The target is a TPR repeat-containing protein from Planctomycetota: MSRREKIEAMLVDDPTDTFLRYSLAMEFRSEGNSEQSLEKLGELTRDKEPYVPAFFMAGQQLVELGRVDEARGMLRDGIEEARRQGNSHAAAEMSELLASLGSLGEGSDADEDDDL

The starting design is a 78-residue helical minibinder: MSESEEERRRRHREQVRELMRELLLEALEAIDQGRFPSEVKGLLLIILEASKTYFPSFEEFLEFVEEAKEEFRRRKRQ

Computed backbone of the complex, before any changes:
């Protein structure tokens, strides 16, 4: 039985445990199952009390996949949530990653004469 | 039987602690290689938070962490 399958079995007994759900997402990532990993991380970001590192890890994986617009959205949501939770370190970390993306993705409309 | 549910919960906690040990060993390997990326930080943070659920005291959690560190050293000394 793989570690992922063991974690899935543990989740039957405790389906809402944040540690097990985060661990499952990381197992999917280690198996190369990026979409399943992102799905599980997305669930953690939508919890009543979101697990802030899930925003960062989802954002980072989206960058690795070349899905930069989605990564920006995830990181902006994560920064906002980290600030609401008083977690200045996580907000700063995600802000740095988000800033690094500003020059990579479509950051401007080339047809807009934005001289402002 | 009332003890069967308590036995099931005890086994669940033991399984979760074993998973924590495996993940700690992986984190230690990353740190030993000079890597401390945000995924290792996130993992260590969730383990620390989960310890409140899976250990009866912080002291027992710290002993568990020391045991994992000793196991890591044994693997490196082969």
């Amino acid at each position: 039985m793989s570690r992922r399958e063991k974690i899935e079995a543990m989740l039957v007994d405790d389906p809402t445990d944040t540690f097990l759900r985060y661990s499952l997402a990381m197992e999917f990532r280690s198996e190369g199952n990026s979409e399943q990993s992102l799905e599980k991380l997305g669930e953690l970001t939508r919890d009543k009390e979101p697990y802030v590192p899930a925003f960062f890890m989802a954002g980072q994986q989206l960058v690795e996949l070349g899905r930069v617009d989605e990564a920006r959205g995830m990181l902006r949501d994560g920064i906002e949530e980290a600030r609401r939770q008083g977690n200045s370190h996580a907000a700063a970390e995600m802000s740095e990653l988000l800033a690094s993306l500003g020059s990579l993705g479509e950051g401007s409309d080339a047809d807009e004469d934005d001289d402002l | 039987m009332s003890e069967s549910e308590e036995e099931r919960r005890r086994r669940h906690r033991e399984q979760v602690r074993e998973l924590m040990r495996e993940l700690l060993l992986e984190a230690l390997e990353a740190i030993d290689q000079g890597r401390f990326p945000s995924e290792v930080k996130g993992l260590l943070l969730i383990i620390l938070e989960a310890s409140k659920t899976y250990f009866p005291s912080f002291e027992e959690f710290l002993e568990f962490v020391e045991e994992a560190k000793e196991e890591f050293r044994r693997r490196k000394r082969q």

The site centres on target Phe19, which lies between the binder's first two helices. Helix 1 also covers target Ile7, Met10 and Leu20, with Arg3 at the edge. Helix 2 runs across target Tyr22, Tyr51, Phe56 and Met57, with Asp17 and Glu93 at the margins. All structures and binding outcomes here are computed, and none has been checked by experiment. Substitutions always refer to the binder, and the parent sequence is the best design so far.

The first mutant is Glu22Pro+Leu45Thr. Binder Glu22, in helix 1, forms a salt bridge with target Arg3, while binder Leu45, in helix 2, only grazes target Tyr51. Versus the parent sequence, this mutant is predicted to be much the weaker binder. It finds no reliable binding position, plausibly because proline disrupts helix 1, though Thr45 may contribute.

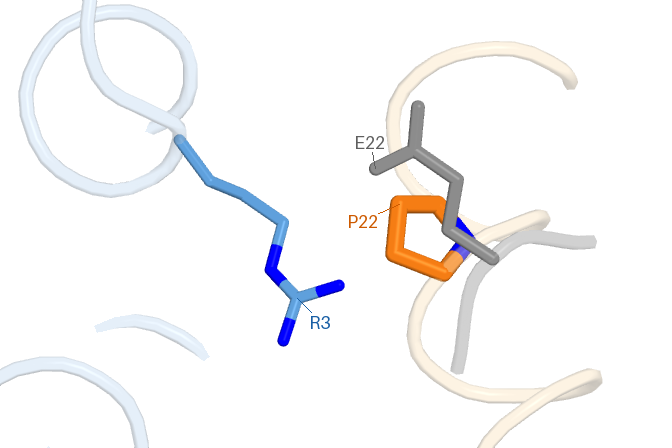
Glu22Pro is overlaid on the parent pose beside target Arg3, with the old side chain gray, the new one orange and the target blue. Only one of the repeated predictions is pictured each time, with dashes for its possible hydrogen bonds; the text counts only contacts that most of the models share.

In Glu26Asp+Gly42Ile, the helix 1 glutamate pairs with target Arg3, and the helix 2 glycine makes a backbone hydrogen bond to target Tyr51. Following these substitutions, the modelled complex is more stable, and the mutant becomes the parent sequence. Asp26 keeps the salt bridge and Ile42 rests against target Phe56. Binder Ile46 gains target Pro53 but loses its backbone bond to Tyr51. Added nonpolar packing is a likely reason, although neither substitution is tested alone.

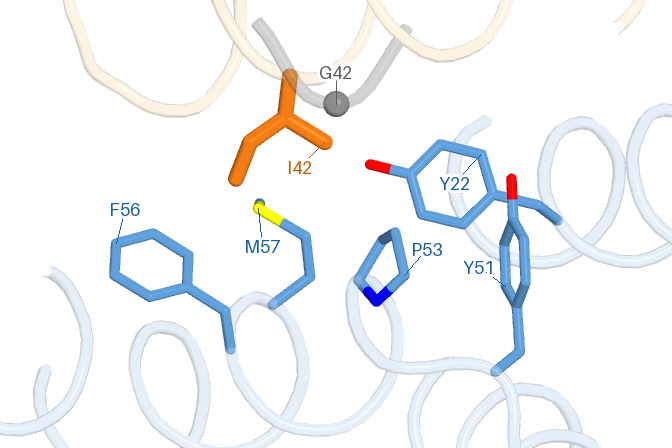
Gly42Ile is shown with target Tyr22, Tyr51, Pro53, Phe56 and Met57.

Next comes Ala30Leu+Lys41Arg+Leu45Arg+Ile46Val. In the current parent the first three positions make no lasting contact, while Ile46 sits among target Phe19, Tyr22, Tyr51 and Pro53. The prediction is better binding, and all four substitutions are carried forward. Both arginines form salt bridges with target Glu93, and Arg45 also hydrogen-bonds to target His89. Val46 keeps the same neighbours, Leu30 stays off the interface, and binder Glu22 gains target Lys6. Charge pairing probably helps, but the credit belongs to the set.

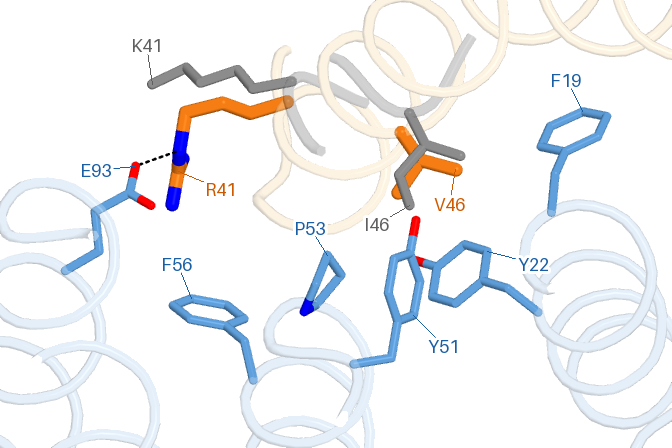
Ile46Val and Lys41Arg appear with target Phe19, Tyr22, Tyr51, Pro53 and Glu93.

Leu23Val+Asp26Val+Glu39Val+Val46Tyr spans both helices. Binder Leu23 and Val46 touch target Phe19, while Asp26 and Glu39 pair with target Arg3 and Arg29, respectively. With these substitutions, the target is expected to find the binder a far looser partner. No dependable pose emerges. Tyrosine may crowd the space that valine fills, and removing the acids forfeits their salt bridges.

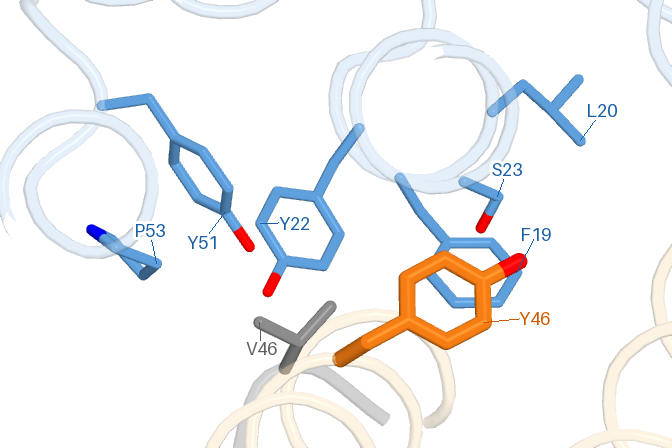
Val46Tyr is overlaid on the parent pose among target Phe19, Tyr22, Tyr51 and Pro53.

Val16Phe+Ile42Glu changes a valine lying on target Phe19 and Leu20 and an isoleucine lying on target Pro53, Phe56 and Met57. Once it is made, the binder is predicted to grip far more loosely than the parent sequence. Phe16 additionally reaches target Met10 and Asp17, while binder His12 loses its contact with that methionine. Glu42 stays on the nonpolar patch, close to target Glu93. Burying an acid beside another acid is probably costly, and the ring may add crowding.

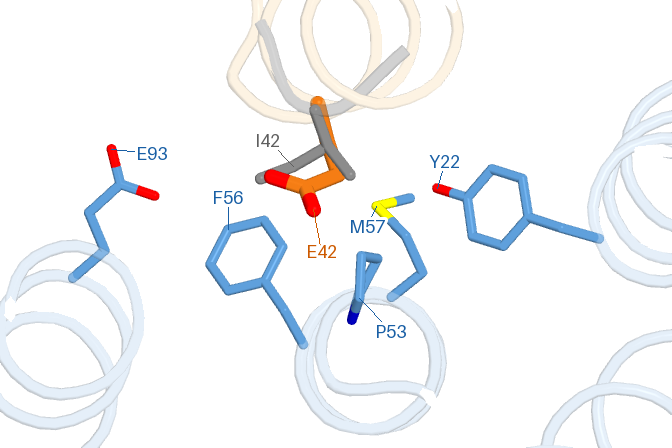
Ile42Glu is shown with target Pro53, Phe56, Met57 and Glu93.

Val46Phe+Ala50Phe replaces small helix 2 residues that both touch target Phe19. Against the parent sequence, the mutant is computed to bind far more weakly. Phe46 gains target Met26 but leaves Pro53, and Phe50 adds target Thr18 and Tyr51. On helix 1, binder Val16 and Leu23 lose target Leu20 and Phe19, respectively, suggesting that the rings disturb how the neighbouring helix sits.

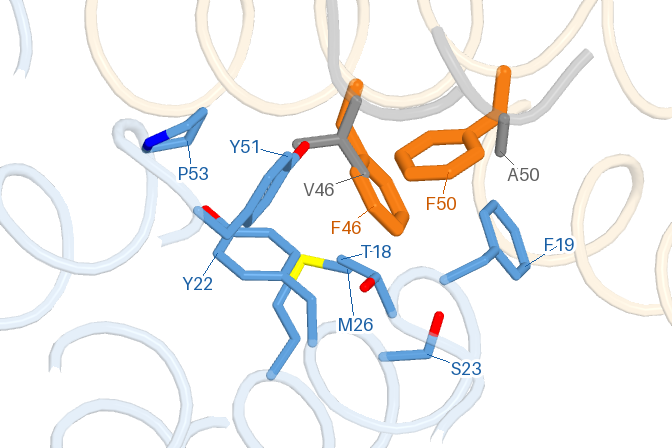
Val46Phe and Ala50Phe appear with target Thr18, Phe19, Tyr22, Met26 and Tyr51.

In Arg9Met+Leu19Val+Glu22Ile+Ile42Gln, Arg9 has no regular partner, Leu19 lies against target Arg3, Ile7, Met10 and Phe19, Glu22 pairs with target Arg3 and Lys6, and Ile42 covers the patch around target Phe56. The resulting complex is predicted to be much less stable. Val19 no longer reaches target Arg3, and Ile22 touches it without a salt bridge. Gln42 hydrogen-bonds to target Glu93 but gives up Pro53 and Met57. Thinner packing on both helices may be responsible.

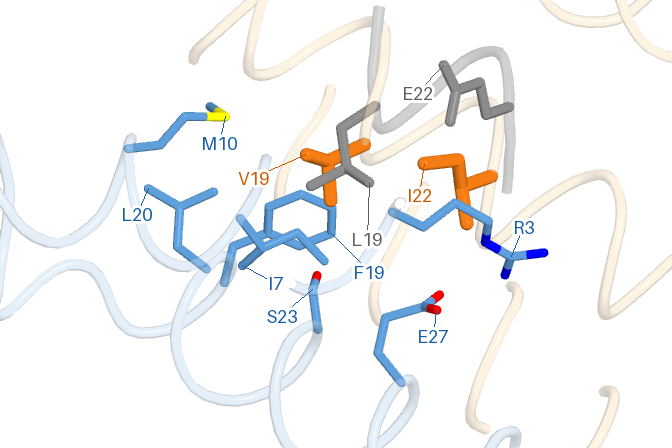
Leu19Val and Glu22Ile are shown with target Arg3, Ile7, Met10 and Phe19.

Leu19Ile+Asp26Tyr+Ser38His+Tyr54Ile alters the same leucine, the aspartate paired with target Arg3, a serine on target Phe56 and a tyrosine hydrogen-bonded to target Asp17. The prediction is far worse binding. His38 gains hydrogen bonds to target Glu93 and Glu96, but Ile19 and Tyr26 lose target Arg3, and Ile54 has no steady partner. The new bonds apparently cannot offset these losses.

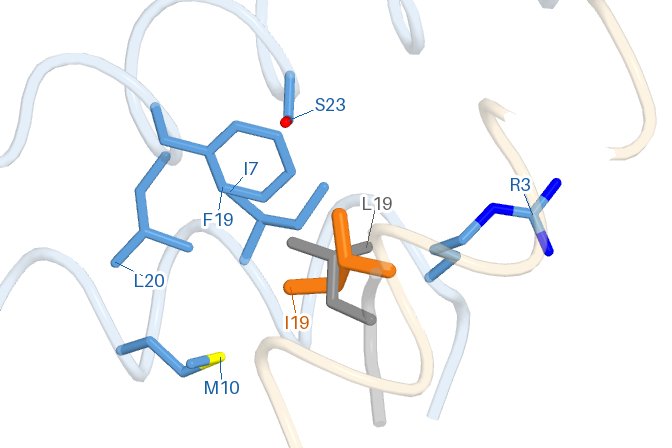
Leu19Ile appears with target Arg3, Ile7, Met10 and Phe19.

Arg11Leu+Asp26Asn replaces a helix 1 arginine with no lasting contact and the aspartate that pairs with target Arg3. The target is expected to find this an essentially unchanged partner, so the parent sequence stays. Leu11 remains off the interface and Asn26 merely brushes target Arg3, which suggests that this salt bridge contributes little.

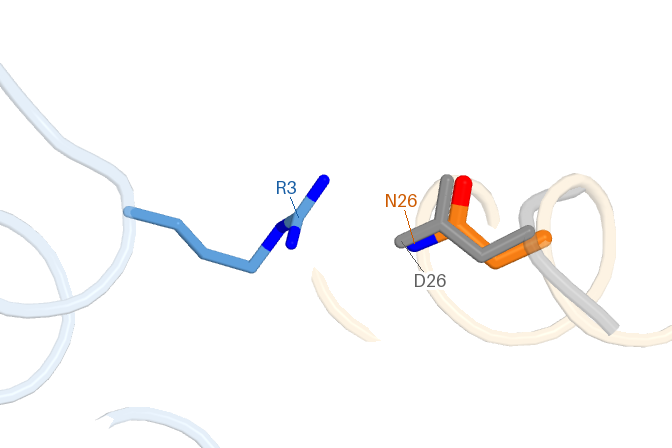
Asp26Asn is shown beside target Arg3.

Glu39Pro+Arg41Leu+Glu49Gln+Ala50Asp lies wholly in helix 2. Glu39 and Arg41 pair with target Arg29 and Glu93, Glu49 grazes target Tyr51, and Ala50 touches target Phe19. So altered, the binder is predicted to hold the target far more loosely. Those salt bridges vanish, and Asp50 hydrogen-bonds to target Tyr51 while still lying against Phe19. A charge against that ring is a plausible cost, alongside the lost pairing and possible strain from proline.

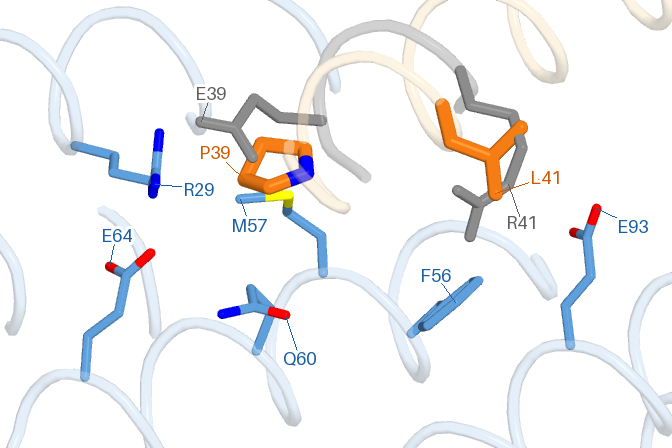
Glu39Pro and Arg41Leu appear with target Arg29, Phe56, Met57 and Glu93.

In Glu22His+Leu23Met+Ile42Val+Arg45Phe, the old residues contact, in order, target Arg3 and Lys6, Phe19, the Phe56 patch, and His89 and Glu93. Versus the parent sequence, this is predicted to be the weaker binder. His22 scarcely reaches target Arg3, while Met23 keeps target Phe19. Val42 loses target Pro53, which Phe45 now touches in place of the arginine's polar partners. That exchange seems not to repay the lost polar bonds.

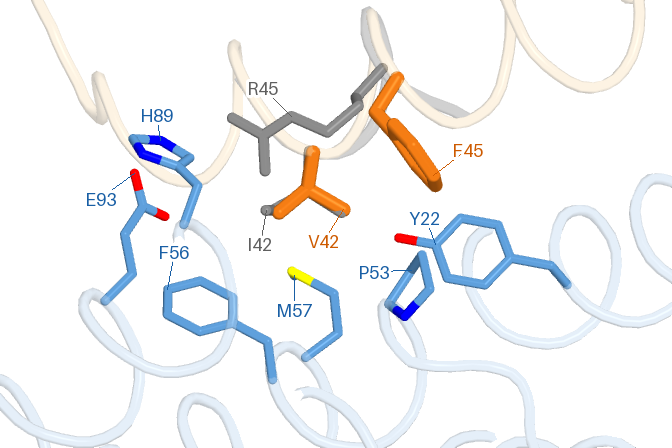
Ile42Val and Arg45Phe are shown with target Pro53, Phe56, His89 and Glu93.

Gln15Asn+Leu19Glu changes helix 1 residues that share target Met10, the leucine also touching target Arg3, Ile7 and Phe19. Following these substitutions, the computed complex is less stable. Asn15 keeps its contact. Glu19 leaves target Met10 and pairs with Arg3, while binder Glu22 loses its salt bridges. The new acid appears to compete with its neighbour while weakening nonpolar packing.

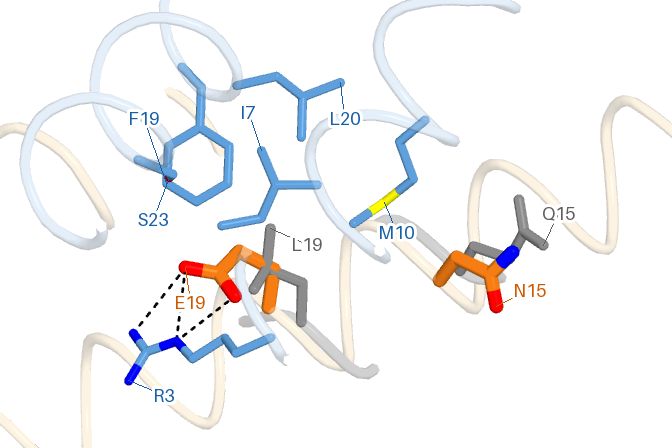
Leu19Glu and Gln15Asn appear with target Arg3, Ile7, Met10 and Phe19.

Leu19Trp+Ser38Leu+Glu39Tyr+Val46Met replaces the leucine and valine flanking target Phe19, the serine on target Phe56, and the glutamate on target Arg29 and Met57. The prediction is worse binding. Trp19 extends to target Ser23 and Glu27, and Leu38 to target Glu93 and Glu96. However, Tyr39 loses the salt bridge and Met46 leaves target Tyr51 and Pro53. Wider reach may come at the expense of helix 2's fit.

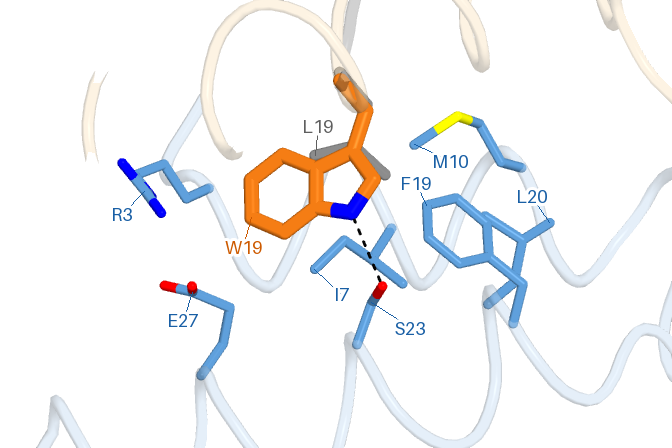
Leu19Trp is shown with target Arg3, Ile7, Met10, Phe19, Ser23 and Glu27.

In Glu22Gln+Glu39Lys, Glu22 pairs with target Arg3 and Lys6, and Glu39 pairs with target Arg29 while sitting near target Glu64. The target is expected to find this mutant about as tight a partner, and the parent sequence is kept. The salt bridges disappear, but Lys39 still touches target Met57, and binder Ser38 gains a hydrogen bond to target Gln60. Either those bridges matter little, or the new bond and relief from repulsion compensate.

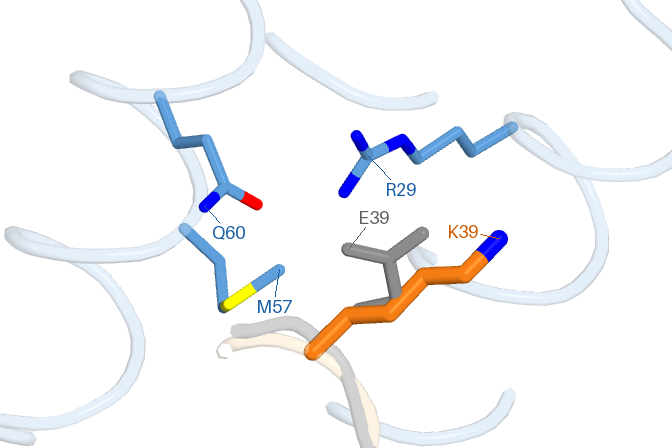
Glu39Lys appears with target Arg29, Met57 and Gln60.

Leu19Tyr+Tyr54Arg replaces the leucine lying between target Ile7, Met10 and Phe19 and the tyrosine bonded to target Asp17. Once both are changed, the predicted grip is far looser. The mutant has no trustworthy placement, so contacts cannot explain the result. A poor fit for the ring at position 19 is one possibility.

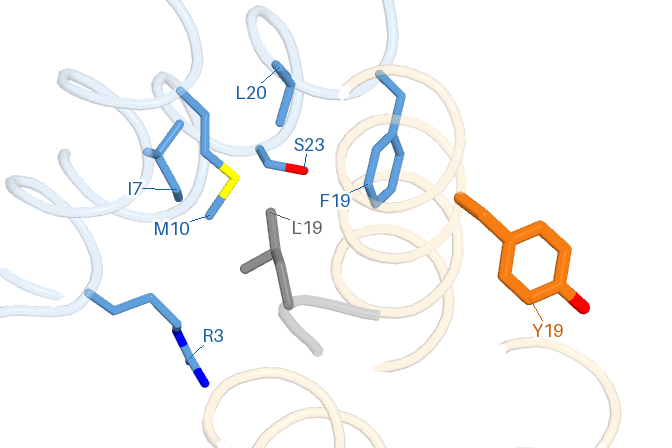
Leu19Tyr is overlaid on the parent pose among target Arg3, Ile7, Met10 and Phe19.

In Arg8Phe+Gln15Glu+Ser38Pro+Phe58Pro, Gln15 touches target Met10 and Ser38 touches target Phe56, while Arg8 and the helix 3 residue Phe58 have no steady partner in the parent. The mutant is predicted to bind about equally well and is not adopted. Glu15 and Pro38 keep the old contacts, and Phe8 touches target Asp13, which Glu15 also approaches. Proline is perhaps tolerated at position 38 because it lies near the start of helix 2.

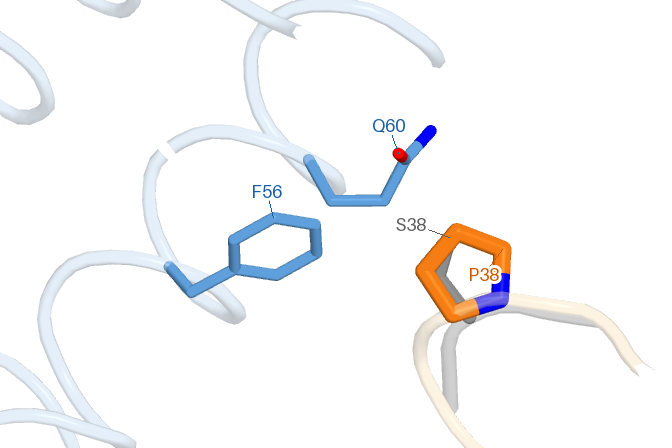
Ser38Pro is shown with target Phe56 and Gln60.

Gln15Met+Leu19Ile+Asp26Asn+Ala50Pro alters the glutamine and leucine on target Met10, the aspartate paired with target Arg3, and the alanine on target Phe19. The modelled complex is much less stable, with no convincing bound arrangement. Since Asn26 was tolerated earlier, suspicion falls more on proline within helix 2 and the changed branching at position 19, though neither is isolated.

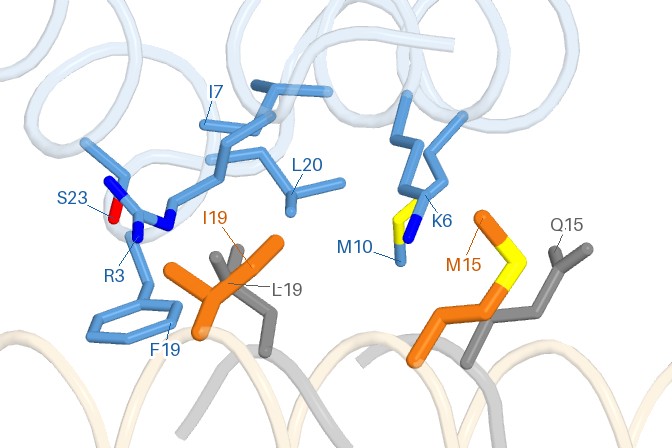
Leu19Ile and Gln15Met are overlaid on the parent pose with target Arg3, Ile7, Met10 and Phe19.

The best design carries Glu26Asp+Ala30Leu+Lys41Arg+Gly42Ile+Leu45Arg+Ile46Val, has a confidently modelled interface, and is predicted to bind far better than the start: MSESEEERRRRHREQVRELMRELLLDALELIDQGRFPSEVRILLRVILEASKTYFPSFEEFLEFVEEAKEEFRRRKRQ

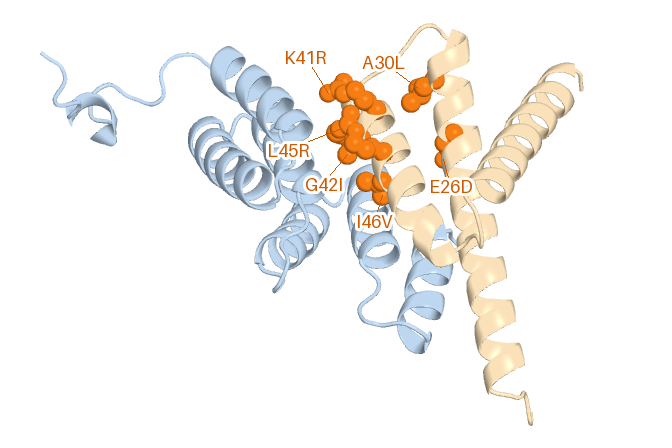
The final complex shows the target in pale blue and the binder in pale orange, with side chains that differ from the start as orange spheres.

The predictions favor a snug nonpolar collar around target Phe19, built from binder Val16, Leu19, Met20, Leu23, Val46, Ile47 and Ala50. Every mutant replacing Leu19 fares worse, though always alongside other substitutions. Helix 2 does best with isoleucine at 42 over target Pro53, Phe56 and Met57, and arginines at 41 and 45 facing target Glu93. Binder Tyr54, bonded to target Asp17, also seems worth keeping. The acids at binder positions 22, 26 and 39 appear more negotiable, as do positions 8, 11, 15 and 38.

Because the substitutions come in groups, the cautions are inferences too. The predictions argue against aromatic rings at binder positions 16, 19, 46 and 50, acids at 19, 42 and 50, and proline in the body of either contacting helix. They favor close-fitting aliphatic side chains at the centre of the site, with positive charge toward target Glu93.